The target is an Asp23/Gls24 family envelope stress response protein from Lachnospiraceae, or possibly one domain of it: MDTIKIANEVVAVIAALAAMEVDGVKSMAGNITNEMIQKLSKKSLSKGVRVDVNEGRVSVVLMLNIDYNASIPKVSENVQNRVKNAIESMTDLCVLEVVVKVAGVSVA

The starting binder is an antibody Fv made of VH and VL chains: VH: QVQLVQSGAEVKKPGSSVKVSCKASGGSSNIYNISWVRQAPGQGLEWMGWINTILDATNYAQKFQGRVIITADESSNTAYMELNSLKSEDTAVYYCAKGPKDDLGLLERLFGLVLDIWGQGTMVTVSS VL: DIVLTQTPLSLPVSLGDQASISCRSSQSLLGSDGNSSLHWYLQKPGQSPKLLIYKASNRASGVPDRFSGSGSGTDFTLKISRVEAEDLGVYFCSQSKSIRGPTFGAGTKLELK

Modelled complex:
Amino acid sequence: MDTIKIANEVVAVIAALAAMEVDGVKSMAGNITNEMIQKLSKKSLSKGVRVDVNEGRVSVVLMLNIDYNASIPKVSENVQNRVKNAIESMTDLCVLEVVVKVAGVSVA
Amino acid sequence: QVQLVQSGAEVKKPGSSVKVSCKASGGSSNIYNISWVRQAPGQGLEWMGWINTILDATNYAQKFQGRVIITADESSNTAYMELNSLKSEDTAVYYCAKGPKDDLGLLERLFGLVLDIWGQGTMVTVSS
Amino acid sequence: DIVLTQTPLSLPVSLGDQASISCRSSQSLLGSDGNSSLHWYLQKPGQSPKLLIYKASNRASGVPDRFSGSGSGTDFTLKISRVEAEDLGVYFCSQSKSIRGPTFGAGTKLELK
Repeated sequence: MDTIKIANEVVAVIAALAAMEVDGVKSMAGNITNEMIQKLSKKSLSKGVRVDVNEGRVSVVLMLNIDYNASIPKVSENVQNRVKNAIESMTDLCVLEVVVKVAGVSVA
Repeated sequence: QVQLVQSGAEVKKPGSSVKVSCKASGGSSNIYNISWVRQAPGQGLEWMGWINTILDATNYAQKFQGRVIITADESSNTAYMELNSLKSEDTAVYYCAKGPKDDLGLLERLFGLVLDIWGQGTMVTVSS
Repeated sequence: DIVLTQTPLSLPVSLGDQASISCRSSQSLLGSDGNSSLHWYLQKPGQSPKLLIYKASNRASGVPDRFSGSGSGTDFTLKISRVEAEDLGVYFCSQSKSIRGPTFGAGTKLELK
């Protein structure tokens, strides 16, 4: 078994949960909502996140739905910072980049 | 209230193995993260590893890597810790423990690193 | 690994005294959420550890308000405003910053003079 795949899934879950804690993020793309995550369901918590971990270095791509009234550049920057800090503090991995893609903008 | 109930004390010879059980009872089926912590007589607390059944993952302290196996049976709501190649310095009380359900952020709840609920402990004695 | 250093290792008191226990971390425990991942446990003889304080300053359920935690980053303090007989035992600090697992301080024994 490839231990890299297991490590990628854990890093992806950390990234998703960190992103969902940022103001202005409505949901992850792939229908994962804050309510589903807070109930800690067994379904894949990493949908909407791609992670590449190579020799202790991490690149992350997140697909997010953002609130209509939120500033996309500011929310994206806050997500990048929160995700980088969470991964680096929890895993000792080095985050090279966090890419935020806006999948949609939600009207309240 | 969730309780963690562990198997009884064991006396083992050096070189053998021990497997301690930890059953969650008194609550919903939520054995999704369990840590194992040991305490040698008169000594402090030493974390051994955790299992996370949501992530299908285990993580072991470096000191125990290769000697410890942590498993879980979700149908019986029971976790197990097996320690192999026992030595006299493995004589200790072994605890299982888990985090609280609702007072923490999502990451802390998922990974269960704040140990709120503890089993009663299992004394394992390793002697010739 | 993150090393936690507790002082003192033994703290003799009289009932009714104020007690103060220090925990210093080799690395900052400040998390991305602005909270510090430091916790305090009490272990009485023959018993399992019991959580007292989580995230530096939050009392666990059922913990009397004579217990208070403070500090951030690397330096943390547990205070007991009026020691009672039920407070005697060994106090451990612990950190939960990394998924590599918690580490524990060596313990502080709170005991009668």

The site is a largely helical surface with a nonpolar center that includes Val10, Val13, Ile14, Leu17, Ile37 and Met90. Gln38 and the Leu40 loop lie on one side, Ser89 and Asp92 on the other. Initially, CDR-H3 covers the center with VH Leu106, VH Leu107, VH Leu110 and VH Phe111, while CDR-L3 runs alongside Met90.

Numbering is sequential along each chain, and residues without a VH or VL prefix belong to the target. Every structure and outcome here is a computed prediction, with no laboratory measurement behind it. Each variant is built on, and compared with, the best design so far, called the template.

Variant 1 combines VH p.Leu55Arg, VH p.Leu106Phe, VL p.Ser32Ala and VL p.Lys97Asn, and its predicted binding strength shrinks sharply. In the template, VH Leu55 touches Val13, VH Leu106 lies against Leu17, Ile37 and Gln38, and the VL residues meet Asn85 and Ser89. The variant cannot be placed reliably on the target. A charge beside Val13 or a bulky ring beside Leu17 could be responsible, but neither is tested alone.

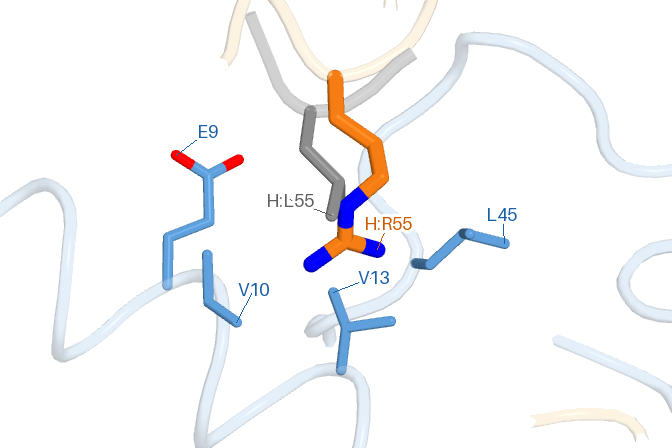
VH p.Leu55Arg is overlaid on the earlier pose near Glu9, Val10, Val13 and Leu45, with the old side chain gray, the new one orange and target residues blue. In every panel, a dashed line is a polar contact in that particular model; a bond that most other predictions lack is treated as absent in the text.

Variant 2, with VH p.Leu110Phe and VL p.Ser96Trp, is predicted to bind much better. VH Leu110 touches Leu17, Leu40 and Leu45; the phenylalanine keeps Leu17 and reaches Val13 and Ile37. A broad ring plausibly suits this nonpolar patch. VL position 96 has no stable target contact in either form, though an indirect contribution remains possible. Both substitutions enter the template.

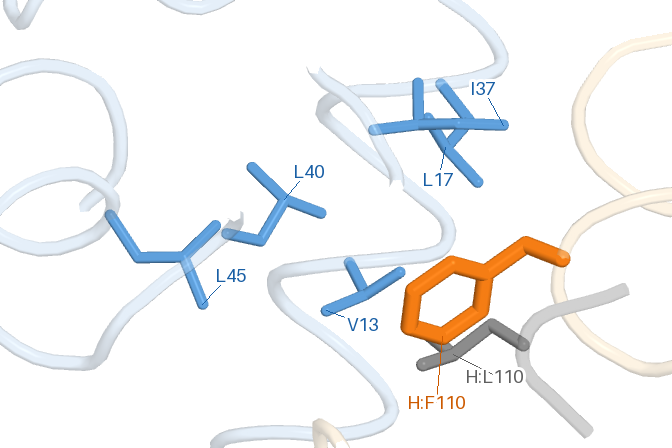
VH p.Leu110Phe is shown among Val13, Leu17, Ile37, Leu40 and Leu45.

Variant 3 carries VH p.Pro100Ala and VL p.Ile99Leu, and its computed binding is stronger than the template's. VL position 99 trades packing against Ile6, Val10 and Thr91 for packing against Met90, keeping its main-chain hydrogen bond to that methionine. VH position 100 stays off the target. Leucine's shape may fit Met90 better, or removing proline may relax CDR-H3. Both are carried forward.

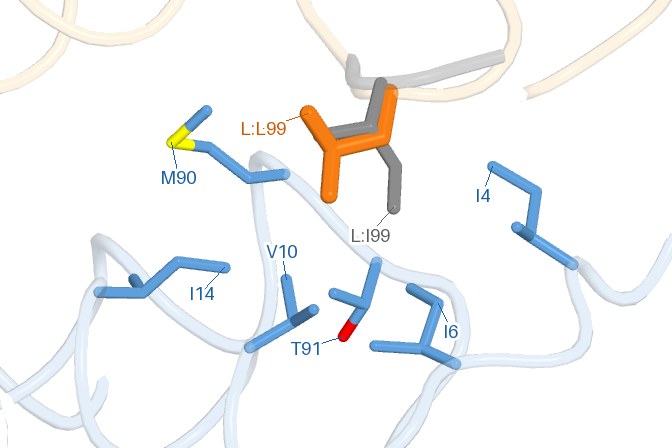
VL p.Ile99Leu is shown with Ile6, Val10, Met90 and Thr91.

With VL p.Leu99Phe and VL p.Arg100Trp in variant 4, the modelled hold on the target loosens. Both rings settle against Ile6. The backbone bond to Met90 survives, but the leucine's packing on it goes, as do the arginine's salt bridge to Asp92 and its contacts with Asp2 and Ile4. Paired aromatics may be too bulky for this edge, and the template stays.

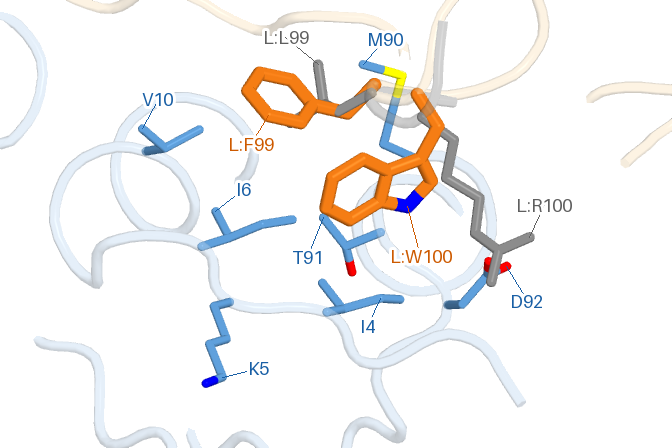
VL p.Leu99Phe and VL p.Arg100Trp are shown near Ile4, Ile6, Met90 and Asp92.

The short version for variant 5, VH p.Tyr32Asn with VL p.Arg100Ser: likely no change in predicted binding. The tyrosine rests against Gln38, whereas the asparagine hydrogen-bonds to its side chain and backbone. The serine keeps Ile4 but gives up Asp2 and Asp92. A gain may offset a loss, or both may matter little. Neither is adopted.

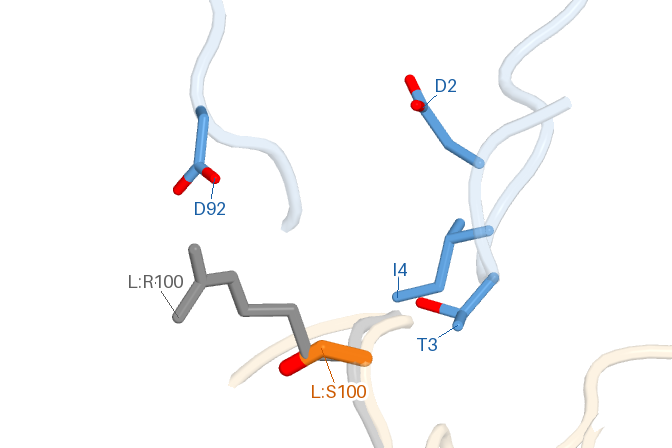
VL p.Arg100Ser is shown beside Asp2, Ile4 and Asp92.

All told, variant 6, with VH p.Leu55Tyr and VH p.Phe110Ile, is expected to bind far more weakly. The tyrosine lies across Val10, Val13 and Leu45, abandoning the leucine's contact and backbone hydrogen bond with Lys42. The isoleucine keeps Leu17 and finds Leu40, but loses Val13, Ile37 and Leu45. VH Leu106 also parts from Met20 and Glu21, suggesting a wider disturbance. The template is unchanged.

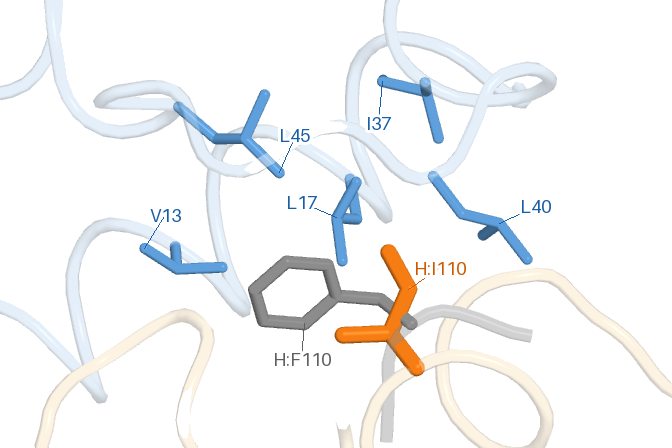
VH p.Phe110Ile is shown with Val13, Leu17, Ile37, Leu40 and Leu45.

For variant 7, VH p.Tyr32Gln with VH p.Asp56Asn, predicted binding strength persists. The glutamine only grazes Gln38, where the tyrosine packs, and VH position 56 loses a marginal contact with Lys42. These peripheral contacts may be worth little, although new ones elsewhere, with Met1 and Val10, could compensate. The template is retained.

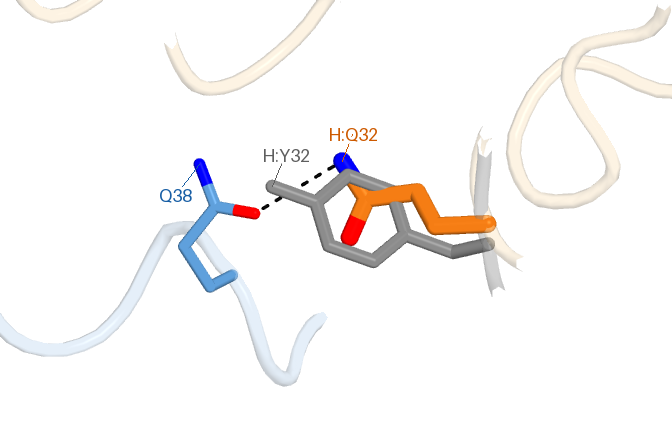
VH p.Tyr32Gln is shown next to Gln38.

Variant 8 brings together VH p.Tyr32Phe, VH p.Ile54Lys, VH p.Phe111Arg and VL p.Asp33Ser, and is predicted to bind much worse. No dependable binding arrangement emerges. In the template, VH Tyr32 meets Gln38, VH Ile54 meets Ser41, and VH Phe111 sits on Ile14 and Met90. Putting a charge against that last, nonpolar pair is a natural suspect, though unproven. All four are dropped.

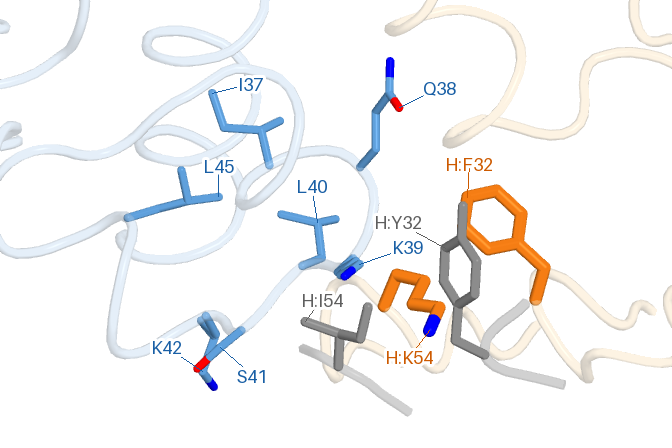
VH p.Ile54Lys and VH p.Tyr32Phe are shown by Gln38, Leu40, Ser41 and Lys42.

Variant 9 has VH p.Asn30Gln, VH p.Tyr32Thr, VH p.Ile54Tyr and VH p.Leu55Tyr, and its computed binding falls below the template's. VH Tyr54 adds hydrogen bonds to the backbone of Ile37 and Leu40, and VH Tyr55 keeps the leucine's contacts. Against that, VH positions 30 and 32 leave Gln38, and VL Lys97 leaves Ser89. These contacts do not clearly explain the decline, and the template stands.

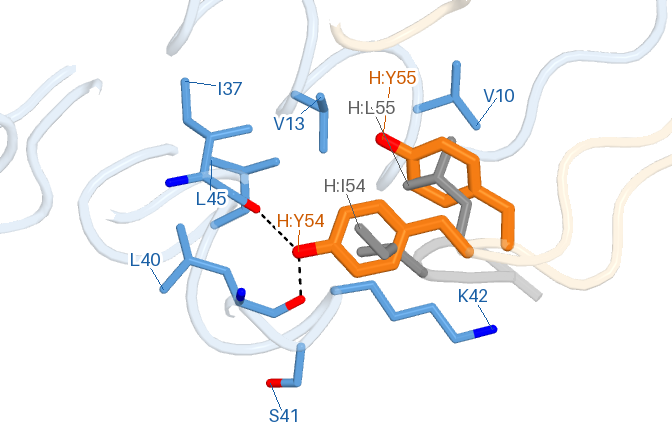
VH p.Ile54Tyr and VH p.Leu55Tyr are shown with Val13, Ile37, Leu40, Ser41 and Lys42.

With VH p.Ser29Ala, VH p.Tyr32Asn, VH p.Lys101Arg and VH p.Glu108Asp in variant 10, the modelled hold tightens. Only VH Asn32 engages the target steadily, replacing the tyrosine's packing on Gln38 with a hydrogen bond. Amides pair well, but the same asparagine brings no net gain in variant 5, so the other substitutions may help by shaping the loops. All four join the template.

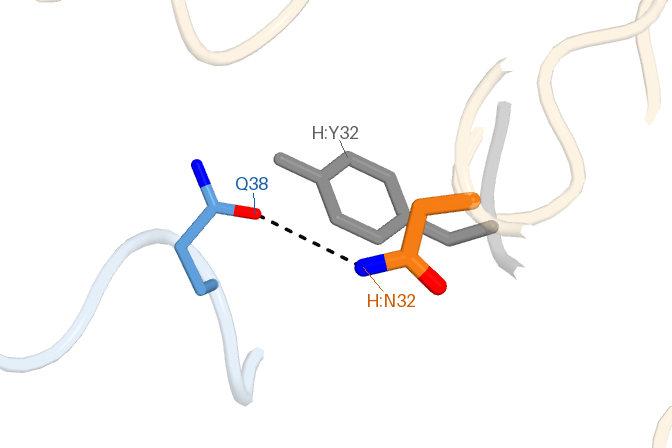
VH p.Tyr32Asn is shown beside Gln38.

The short version for variant 11, VH p.Ile54Tyr with VL p.Leu99Arg: predicted binding is much worse. The tyrosine merely brushes Leu40, Ser41 and Lys42, where the isoleucine rests on Ser41. The arginine still touches Met90, but the main-chain hydrogen bond disappears, as do VL contacts with Ala86 and Ser89. CDR-L3 may be shifting to accommodate the charge. Neither is kept.

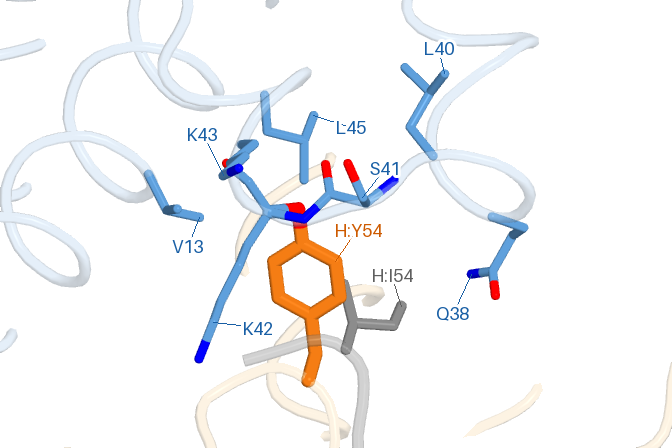
VH p.Ile54Tyr is shown near Leu40, Ser41 and Lys42.

All told, variant 12, with VH p.Phe110Ile and VL p.Lys97Arg, is expected to bind about as well as the template, which stays. The isoleucine retains Leu17 while losing Val13 and Leu45, and the arginine only skims Ser89 and Met90, where the lysine packs on Ser89. The backbone bond to Lys42 passes from VH Leu55 to VH Ile54. The ring therefore seems dispensable here, which casts suspicion on VH Tyr55 in variant 6, though the templates differ.

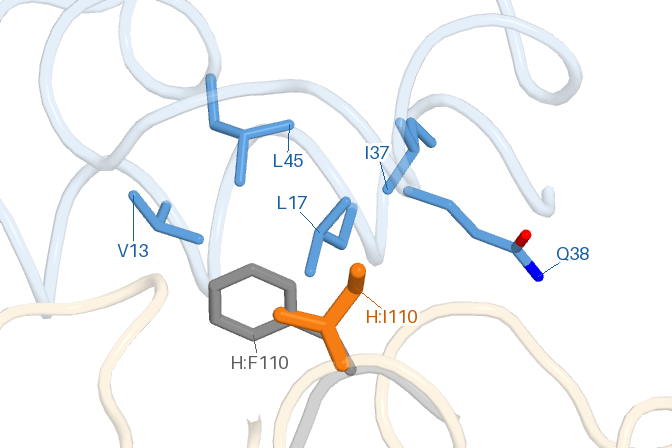
VH p.Phe110Ile is shown with Val13, Leu17 and Leu45.

For variant 13, VH p.Leu107Tyr with VH p.Phe110Met, predicted binding strength shrinks greatly. The tyrosine hydrogen-bonds to the backbone of Ile14 and Ala18, but loses the leucine's Met90 contact and backbone bond to Glu21. The methionine holds only Leu45, giving up Val13 and Leu17. New polar bonds apparently cannot repay disrupted packing in the center, and the template remains.

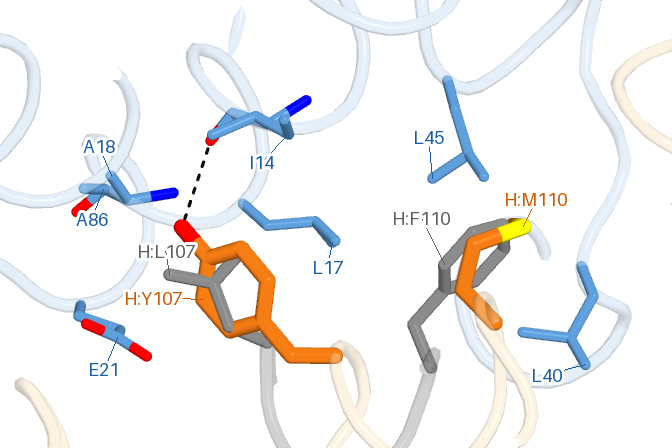
VH p.Leu107Tyr and VH p.Phe110Met are shown among Ile14, Leu17, Ala18, Glu21 and Leu45.

Variant 14 combines VH p.Gly105Leu, VH p.Phe111Leu, VL p.Leu30Phe and VL p.Ser98Arg, and is predicted to bind worse. VH Leu105 packs against Glu21, which the glycine hardly reaches, and VL Arg98 gains bonds to Thr91 and Asp92. However, VH Leu111 misses Ile14, VL Phe30 loses a faint Ser89 contact, and VL positions 98 and 99 stop packing on Met90. Thinner nonpolar cover may outweigh the added salt bridge. None is adopted.

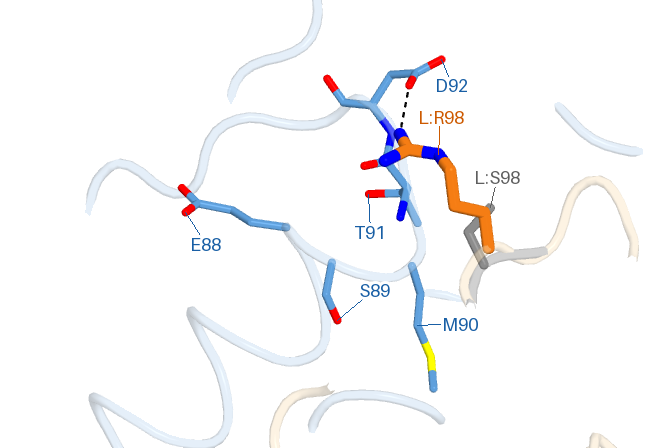
VL p.Ser98Arg is shown beside Met90, Thr91 and Asp92.

Variant 15 carries VL p.Lys97Arg and VL p.Arg100Lys, and its computed binding is level with the template's. VL Lys100 preserves the salt bridge to Asp92, while VL position 97 goes from packing on Ser89 to grazing it and Met90. Either basic side chain seems acceptable at these positions, and the template holds.

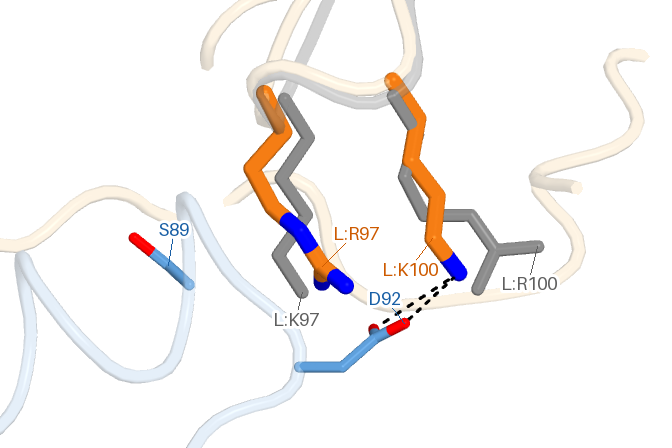
VL p.Arg100Lys and VL p.Lys97Arg are shown with Ser89 and Asp92.

The best design overall is variant 10, which includes the substitutions of variants 2 and 3. Its interface is modelled with confidence, and it is predicted to bind far better than the starting Fv.

Its sequences are: VH: QVQLVQSGAEVKKPGSSVKVSCKASGGSANINNISWVRQAPGQGLEWMGWINTILDATNYAQKFQGRVIITADESSNTAYMELNSLKSEDTAVYYCAKGARDDLGLLDRFFGLVLDIWGQGTMVTVSS VL: DIVLTQTPLSLPVSLGDQASISCRSSQSLLGSDGNSSLHWYLQKPGQSPKLLIYKASNRASGVPDRFSGSGSGTDFTLKISRVEAEDLGVYFCSQWKSLRGPTFGAGTKLELK

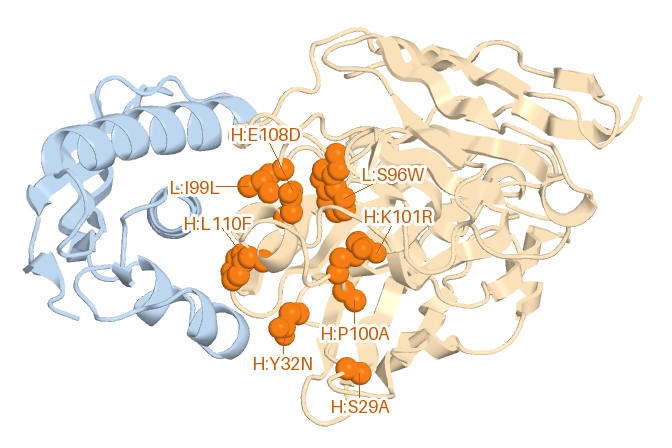
The final complex is shown with the target pale blue, the binder pale orange and side chains that differ from the start as orange spheres.

The predictions favor nonpolar cover of the target's center, although no substitution is tested alone. VH Leu106 and VH Leu107 lie over Leu17 and its neighbors, with backbone hydrogen bonds to Glu21, and VH Phe111 spans Ile14 and Met90. VH position 110 appears to need a hydrophobic side chain that reaches Leu17: phenylalanine serves, and isoleucine can be tolerated. VL Leu99 is the preferred partner for Met90, combining packing with a main-chain hydrogen bond.

The rim seems more permissive. VH Asn32 suits Gln38, and arginine or lysine at VL position 100 pairs with Asp92, though that salt bridge may be optional. The predictions favor keeping aliphatic side chains at VH positions 54 and 55, beside Ser41 and Lys42. They argue against charged or bulkier residues there and at VL position 99, against arginine at VH position 111, and against trading central packing for extra polar bonds.